# Interface mutations in a nanobody designed against BioD

## The starting interface

The starting design was a 121-residue nanobody set against a largely helical surface of ATP-dependent dethiobiotin synthetase BioD, a biotin biosynthesis enzyme from Gammaproteobacteria. All structures and binding outcomes here were computed, not measured.

Target sequence: MKQFFVTATDTDAGKTFVSCALIHAFTHHNKSSTNELMKVAAFKPISAGCELVGGQLINEDAKLLSEFANSGQSIAHINPIAFEQPIAPHIAAKKENKQITIADINHHYQQVKSLNADVTLVEGAGGWRLPLGEMTVLSNDNAEKSSDNNKPSYQFLSDFVKETNLEVILIVNMKLGCLNHALLTYETIKADGLNCVAWIANCATSDPMNNLSENITELEKILPIPKMAQFDFIADVNEEGKDVSYFEKISHAANQINLSVLV

Starting design: QVQLVETGGGLVQPGGSLRLSCTASGYTFSWFEMNWVRQAPGKGLEWLSGIWGNGAYTYYVDSVKGRFTISRDNAKNTLYLQMNSLQPDDTAVYFCARFGYGPRAGGFDYWGQGTQVTVSS

Backbone model:
């Protein structure tokens, strides 16, 4: 079983699009002599900006992940911690008198692991250091185990990744500042003792980055890990005036992924 | 309006060769994995081979490895299956199919009508 955590240089880097493309590529890769598709599970533990539909919070990212994953997961199984307000998740939690804890994330992750998929893909939220907030003393004084410090500590989603030792795939949002953002993110993942195995160049908006190819070349020099894919922006209507579906975009992206770098 | 049309089937003697073609229209051909599937008389569907949209990865069921070669020409919107060393148990209707998704993710969403291949002395 292989387990990957997908992170990004920032919030709007296209994590869900890239995650869906990865899931699609994994299900088709390494078909055996028996034509068995790989079983892929998805997990997006935390989301904000969910839409309230029929009294239930619906996360569009989790809905999309559920359409591509082939492990029979519900939206709630993929995304158990959901908030309506499109703000930092720990702030949204505090406004609802709730706390996001690594113990809760791990509990939900164990349910995903019980599916025994060949690949489990975990999608982050925001950047690498997504805040979860301070650990409270309400009833869990042992959840604040920082290294040599006896003080309550501020926790991040990256702490869950450290506990689970997930291999990390880094999405670089191709925009001005991406060299700095990518290097700082990579160095922080390495400082956390984690294996960042590959990166993906993603053009998340219709406004192309000036000197895109030169910036990708510089990233290849700076990041000592392979570029797994490069995704250009694909408009909803092509140059011939025909609609381009989300599935068509995902199929195109998946067919550009170099999965051999993960071996 | 996705359409897949197979051609190139026929009667061939054991040890012979055939090249199947599948012409695609109604979608951006190079963006999709394409596959060959066959159905022998009185039997179920058997997946044979697949090729990614960019051609970078090809896959084969063990029974055809070394005998069959999948390829594509994206400029002509055409998928190919070169079949060598044909034997009587290769007799089947051969379909091209586009890889899609759905409730069981990884199914085939569009199929051609098929072309008959008969291997007989």
């Amino acid at each position: 079983m292989k387990q990957f955590f997908v992170t990004a240089t920032d919030t709007d880097a296209g994590k869900t699009f890239v995650s869906c493309a990865l899931i699609h590529a994994f299900t088709h890769h390494n078909k055996s002599s028996t034509n068995e598709l790989m079983k892929v599970a998805a997990f997006k533990p935390i989301s904000a900006g969910c839409e309230l539909v029929g009294g239930q919070l619906i996360n569009e990212d989790a809905k999309l992940l559920s359409e591509f994953a082939n492990s029979g997961q519900s939206i709630a199984h993929i995304n158990p911690i959901a908030f309506e307000q499109p703000i930092a998740p720990h702030i949204a939690a505090k406004k609802e008198n709730k706390q996001i804890t690594i113990a809760d994330i791990n509990h939900h992750y164990q349910q995903v692991k019980s599916l025994n998929a060949d690949v489990t893909l975990v999608e982050g939220a925001g950047g690498w250091r997504l805040p979860l907030g301070e650990m409270t003393v309400l009833s869990n004084d042992n959840a604040e185990k920082s290294s040599d410090n006896n003080k309550p500590s501020y926790q991040f989603l990256s702490d869950f990744v450290k506990e689970t030792n997930l291999e990390v795939i880094l999405i670089v949002n191709m925009k001005l500042g991406c060299l700095n953002h990518a290097l700082l993110t990579y160095e922080t993942i390495k400082a956390d003792g984690l294996n960042c195995v590959a990166w993906i160049a993603n053009c998340a908006t219709s406004d192309p980055m000036n000197n895109l190819s030169e910036n990708i070349t510089e990233l290849e020099k700076i990041l000592p890990i392979p570029k797994m894919a490069q995704f250009d922006f694909i408009a909803d209507v092509n140059e011939e005036g025909k609609d381009v579906s989300y599935f068509e975009k995902i199929s195109h992206a998946a067919n550009q992924i170099n999965l051999s770098v993960l071996v | 309006q996705v359409q897949l049309v197979e051609t190139g089937g026929g009667l061939v003697q054991p040890g012979g060769s055939l090249r199947l073609s599948c012409t695609a229209s109604g979608y951006t051909f190079s963006w999709f994995e394409m596959n060959w599937v066959r159905q022998a008389p009185g039997k179920g569907l058997e997946w044979l081979s697949g090729i990614w949209g960019n051609g970078a990865y090809t896959y084969y069921v063990d029974s055809v490895k070394g005998r069959f070669t999948i390829s594509r020409d994206n400029a002509k919107n055409t998928l190919y299956l070169q079949m060598n060393s044909l034997q009587p148990d290769d007799t089947a209707v051969y379909f091209c199919a586009r890889f899609g998704y759905g409730p069981r993710a990884g199914g085939f969403d569009y199929w051609g009508q098929g072309t008959q291949v008969t291997v007989s002395s």

Numbering is sequential along each chain and follows no antibody scheme. In the binder's CDR1 loop, Trp31 and Phe32 lay along the target helix spanning Phe247 to Asn255, while Glu33 formed a salt bridge with target Lys31. CDR2 covered target Ala25, His29, Asn255 and Leu259, and CDR3 reached target His28 and Phe247. Each step mutated the running best and was compared with it.

## CDR1 and CDR3 around target Phe247

Phe32Gln/Gly100Tyr was expected to lower affinity sharply. Binder Phe32 had rested against target Phe247, Glu248 and Ser251, with Gly100 grazing target His24 and Phe247. The variant could not be placed reliably. Lost aromatic packing or crowding at the glycine could have been responsible.

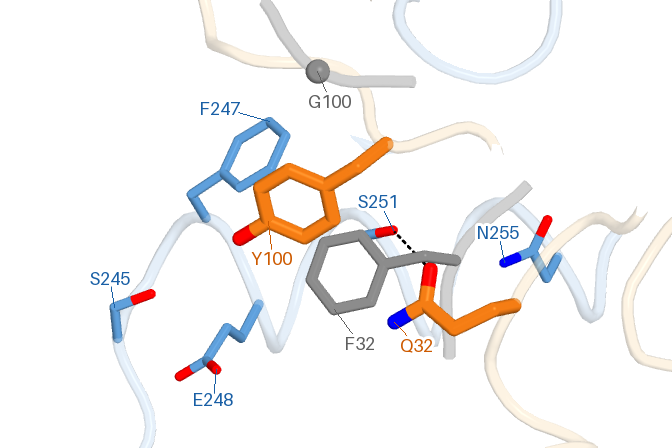
Phe32Gln/Gly100Tyr near target Phe247, Glu248 and Ser251, with old side chains gray, new ones orange and target residues blue. These views use one predicted model apiece and draw its polar contacts as dashes; a bond that most other predictions lack is treated as absent in the text.

Phe99Met/Tyr101Pro amounted to a predicted upgrade to binding and was carried forward. Binder Phe99 had touched target His24, His28 and Leu37, of which methionine kept only His28, while proline preserved the tyrosine's contact with target Phe247. Binder Pro103 gained target Phe68 and Phe247, although binder Phe32 lost the latter. A flexible methionine and a rigid proline may have reseated CDR3, but neither was tested alone.

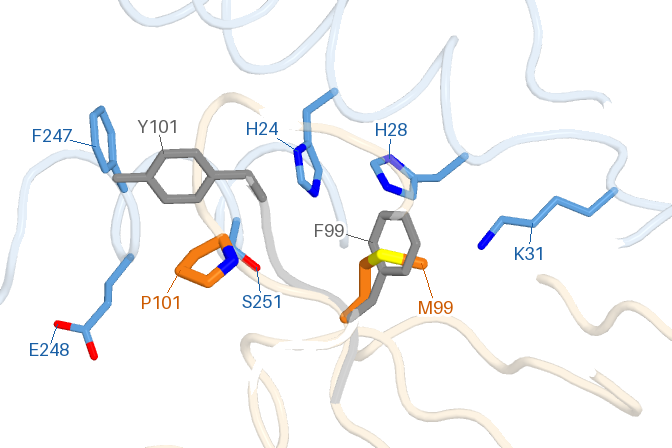
Phe99Met/Tyr101Pro near target His24, His28 and Phe247, with the old binder laid onto the new pose.

With Trp31Phe, the binder's predicted engagement was severely impaired. The tryptophan had packed against target Ile234, Val244, Glu248 and His252, also hydrogen bonding to that histidine. No dependable pose emerged for phenylalanine, whose smaller ring lacks a hydrogen-bond donor and probably could not fill the same role.

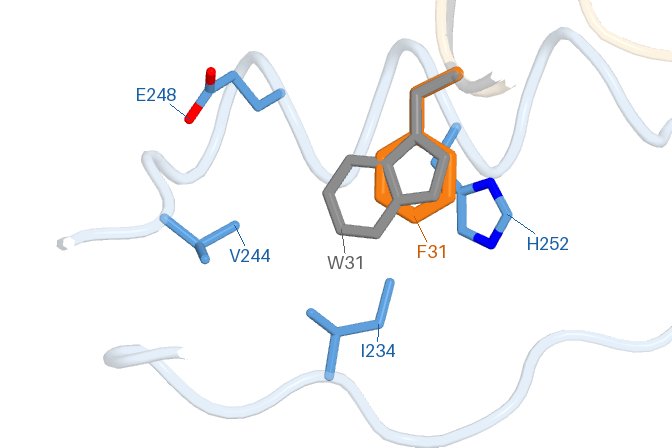
Trp31Phe laid onto the earlier pose, beside target Ile234, Val244, Glu248 and His252.

When Gly102Tyr was introduced into the running best, modelled binding declined steeply. The glycine had only brushed target His24, Phe68 and Phe247, and the variant's placement was uncertain. The loop may have needed glycine's small size or backbone freedom.

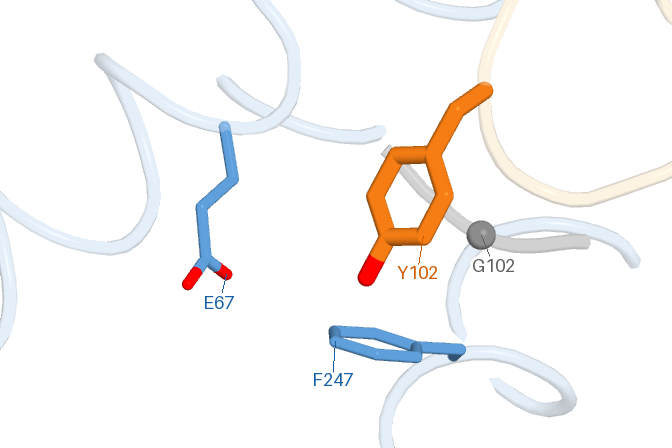
Gly102Tyr laid onto the earlier pose, near target Glu67 and Phe247.

## CDR1 and CDR2 around target Asn255

Under Glu33Ser/Asn54Asp, predicted affinity held about steady, and the pair was not kept. Binder position 33 traded its salt bridge with target Lys31 for hydrogen bonds to target His28 and Asn255. Binder position 54 lost its hydrogen bond to the backbone of that asparagine, so a gain and a loss may have cancelled.

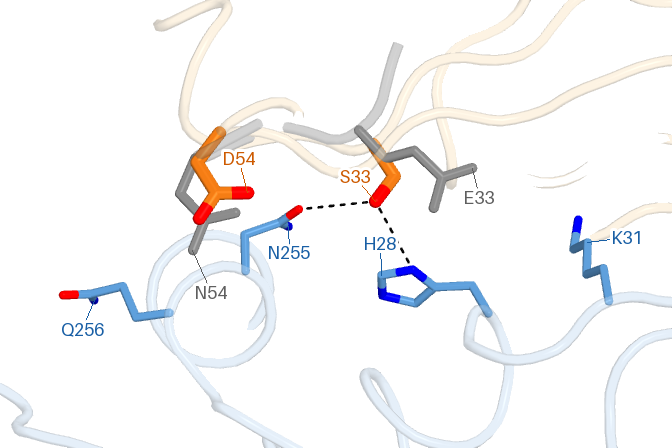
Glu33Ser/Asn54Asp with target His28, Lys31, Asn255 and Gln256.

Phe32Tyr was expected to weaken binding greatly. In the running best, the phenylalanine leaned on target Ser251, whereas tyrosine gave no trustworthy complex. The site may have lacked room for the added hydroxyl, or a partner to satisfy it.

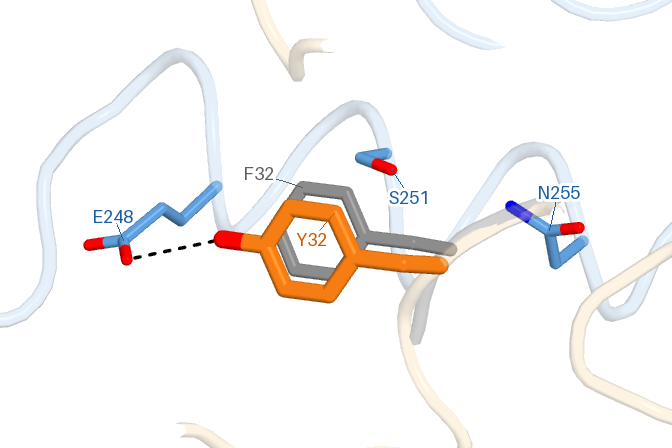
Phe32Tyr beside target Glu248, Ser251 and Asn255.

Trp31Ser represented a large downgrade to computed binding. Serine was presumably too small to replace the indole across target Ile234, Val244, Glu248 and His252, and the pose was unresolved. Neither a smaller aromatic nor a small polar residue had substituted for this tryptophan.

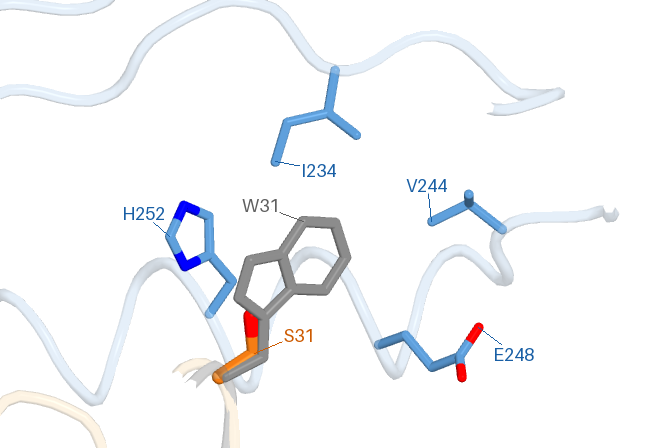
Trp31Ser laid onto the earlier pose, facing target Ile234, Val244, Glu248 and His252.

Once the binder took on Trp52Ser, its predicted engagement was badly impaired. The tryptophan had spanned target Ala25, Asn255 and Leu259, and no convincing arrangement was found without it. Serine probably left this partly hydrophobic patch uncovered.

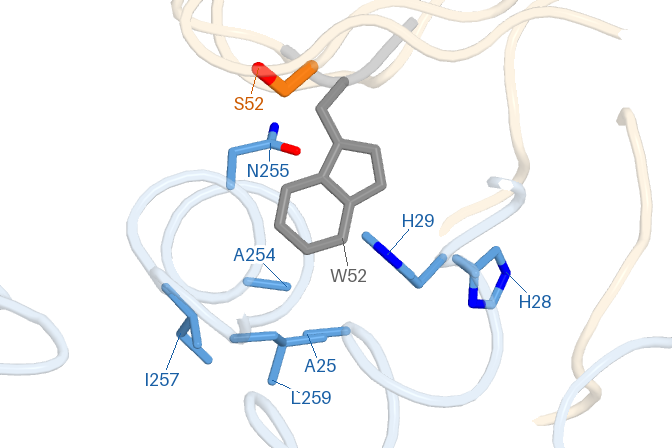
Trp52Ser among target Ala25, His28, Asn255 and Leu259.

When Trp52Tyr was introduced instead, modelled binding again fell sharply. The variant could not be seated with confidence over target Ala25, Asn255 and Leu259. Together, the substitutions suggested that the patch needed the breadth and shape of an indole, beyond aromatic character alone.

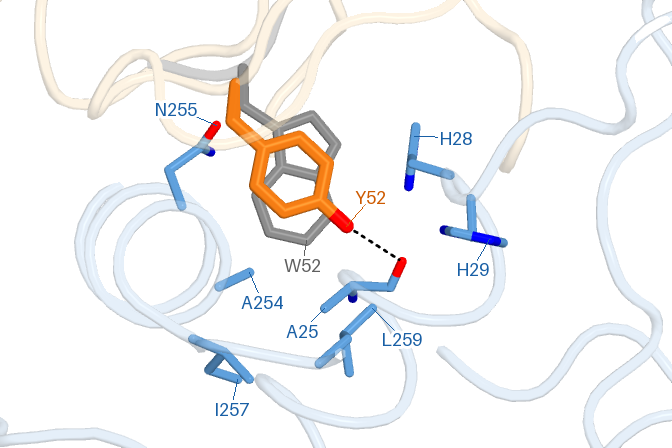
Trp52Tyr among target Ala25, His28, Asn255 and Leu259.

## The CDR2 edge and the CDR3 glycines

Under Tyr57Phe/Gly106His, predicted affinity dropped steeply. Binder Tyr57 had touched target His29 and hydrogen bonded to target Asn258 and the backbone of Leu259 and Ser260. Binder Gly106 had skimmed target His28 and Leu37. The variant had no reliable pose, and removal of the hydroxyl could not be separated from added bulk in CDR3.

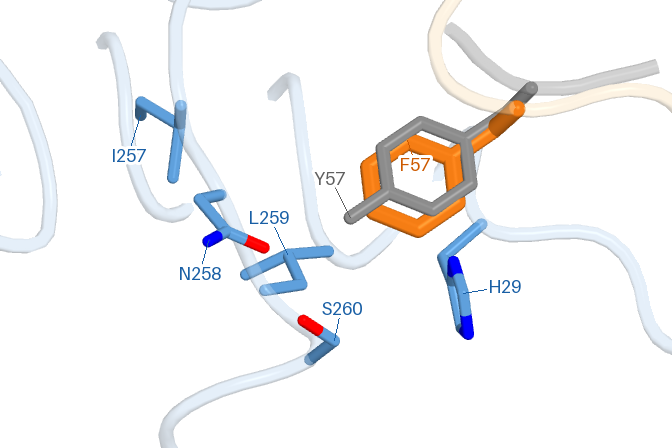
Tyr57Phe near target His29, Asn258, Leu259 and Ser260.

Tyr57Gly/Gly102Leu was expected to reduce affinity severely. It removed the tyrosine side chain from beside target His29 and Asn258, and enlarged a glycine close to target Phe68 and Phe247, leaving the binding mode uncertain. The result agreed with the apparent need for glycine at binder position 102, although either mutation could have caused it.

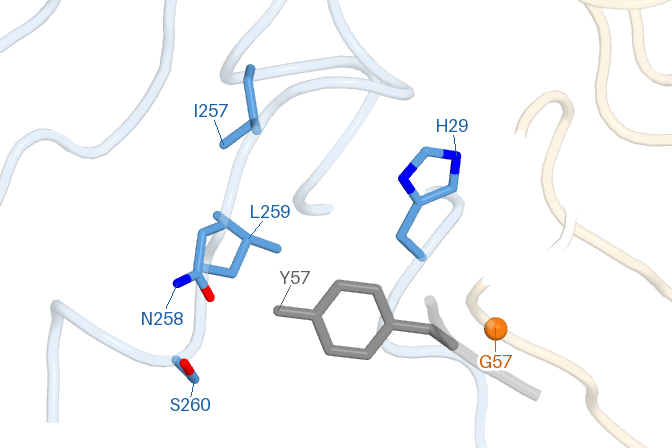
Tyr57Gly near target His29, Asn258, Leu259 and Ser260.

## Between target His28 and the Phe247 helix

Glu33Ser alone was a predicted upgrade and joined the running best. The salt bridge to target Lys31 again gave way to hydrogen bonds with target His28 and Asn255. As the pose shifted, binder Trp31 gained a backbone hydrogen bond with target His252, binder Phe32 regained target Phe247, and binder Trp52 reached target His28. Some packing on target His29, Lys31 and Thr34 was lost. The short serine may have let the aromatic residues settle closer, a benefit that Asn54Asp had apparently offset earlier.

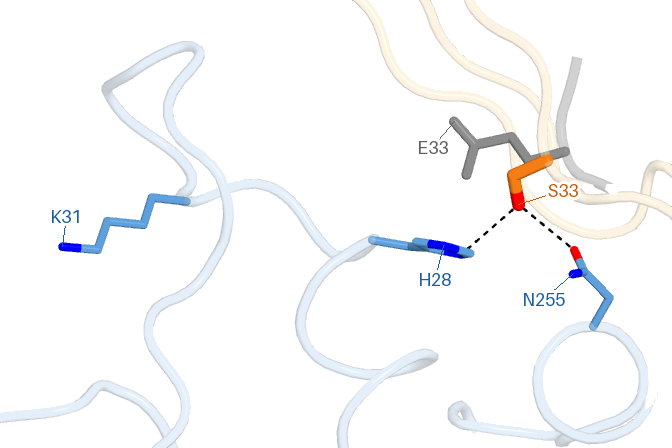
Glu33Ser with target His28, Lys31 and Asn255.

With Phe32Leu, the binder's modelled engagement was greatly impaired. The ring had lain against target Phe247, Glu248 and Ser251, and leucine yielded no credible placement. Since tyrosine had also fared poorly, the site seemed to prefer a flat ring without a polar tip.

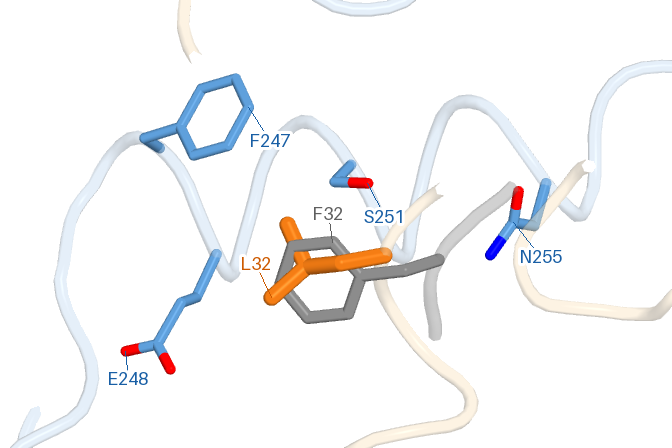
Phe32Leu beside target Phe247, Glu248 and Ser251.

When Asn54His was introduced, predicted binding declined. Histidine kept the hydrogen bond to the target Asn255 backbone, but binder Trp52 lost target Ala25, and binder Tyr57 lost its bonds to target Asn258 and Leu259. The larger side chain may have disturbed its CDR2 neighbours.

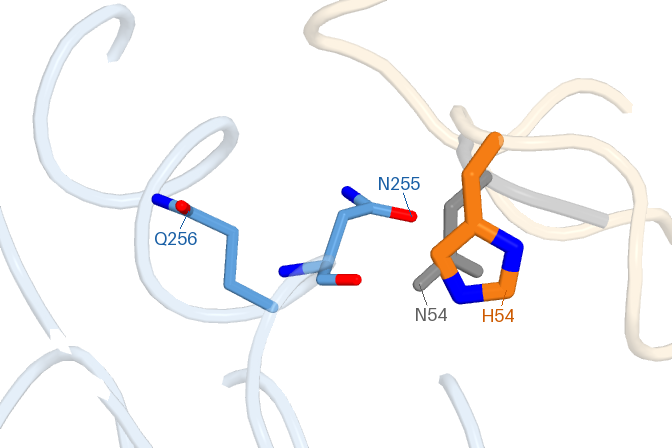
Asn54His beside target Asn255 and Gln256.

## The target loop from His29 to Leu37

Under Gly107Arg, computed affinity went up, and the mutation was retained. The glycine had made no consistent contact, whereas arginine packed against target Leu37. Binder Tyr57 meanwhile lost its hydrogen bond to target Asn258. No salt bridge appeared, so the benefit plausibly came from the reach of the long side chain.

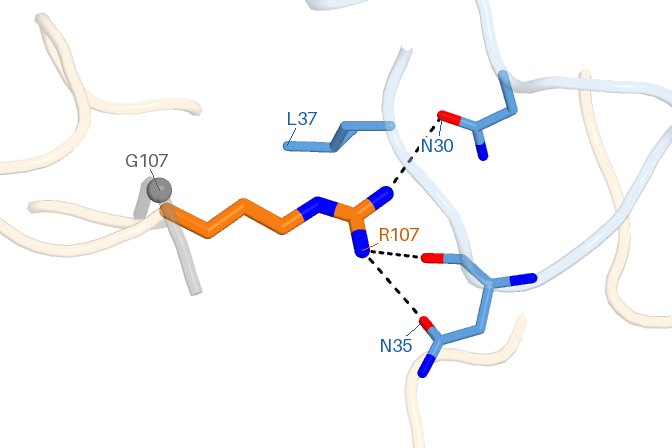
Gly107Arg near target Asn30, Asn35 and Leu37.

Tyr59Gln/Gly100Ile was expected to lower affinity greatly. Binder Tyr59 had packed against target His29 and Asn30 and hydrogen bonded to the histidine. Glutamine bonded instead to target Asn30 and the His28 backbone, while isoleucine lost the glycine's faint contacts with target His24 and Phe247. The pose moved, parting binder Trp31 from target Glu248 and binder Phe32 from target Ser251. This loosening of CDR1 may have outweighed the new contacts, but could not be assigned to either mutation.

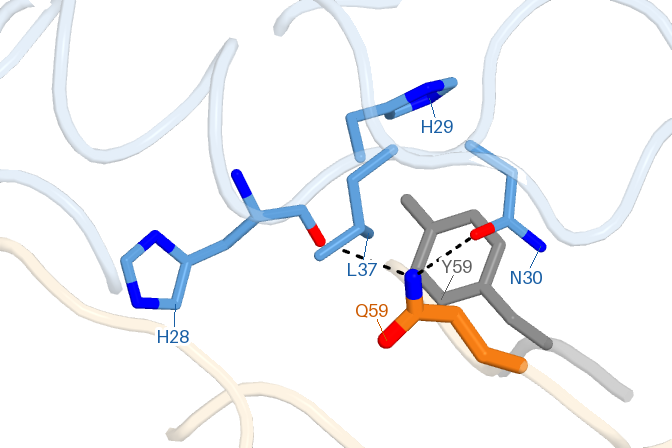
Tyr59Gln near target His28, His29, Asn30 and Leu37.

## The whole interface

The best design carried Glu33Ser/Phe99Met/Tyr101Pro/Gly107Arg. It had a confidently modelled interface and was predicted to bind far better than the start.

Final design: QVQLVETGGGLVQPGGSLRLSCTASGYTFSWFSMNWVRQAPGKGLEWLSGIWGNGAYTYYVDSVKGRFTISRDNAKNTLYLQMNSLQPDDTAVYFCARMGPGPRAGRFDYWGQGTQVTVSS

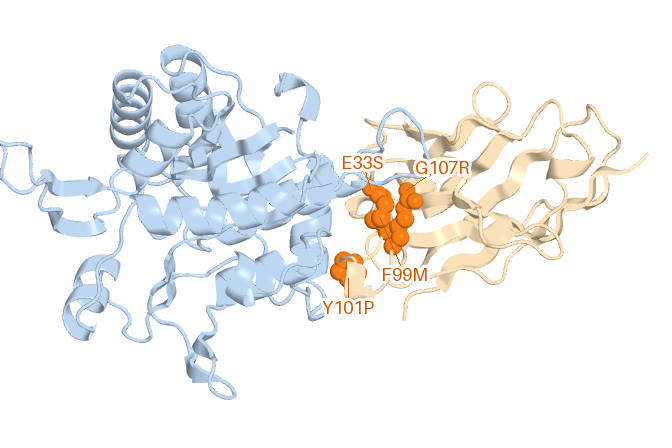
The final complex, with the target pale blue, the binder pale orange and side chains that differ from the start as orange spheres.

The predictions favored a binder with a closely fitted aromatic core: Trp31 against target Ile234, Val244, Glu248 and His252, Phe32 against target Phe247 and Ser251, and Trp52 over target Ala25, Asn255 and Leu259. Even conservative replacements there were strongly disfavored. Beside this core, they preferred compact, neutral hydrogen-bonding residues, with binder Ser33 linking target His28 and Asn255, and binder Asn54 meeting the target backbone. In CDR3, they favored Met99 and Pro101 as a pair, along with the long Arg107 reaching target Leu37.

They argued against bulk at binder Gly102 and against aspartate or histidine at position 54. Replacing binder Tyr57 or Tyr59, or enlarging Gly100 or Gly106, also looked best avoided, though less certainly, because those changes were only tried alongside another mutation.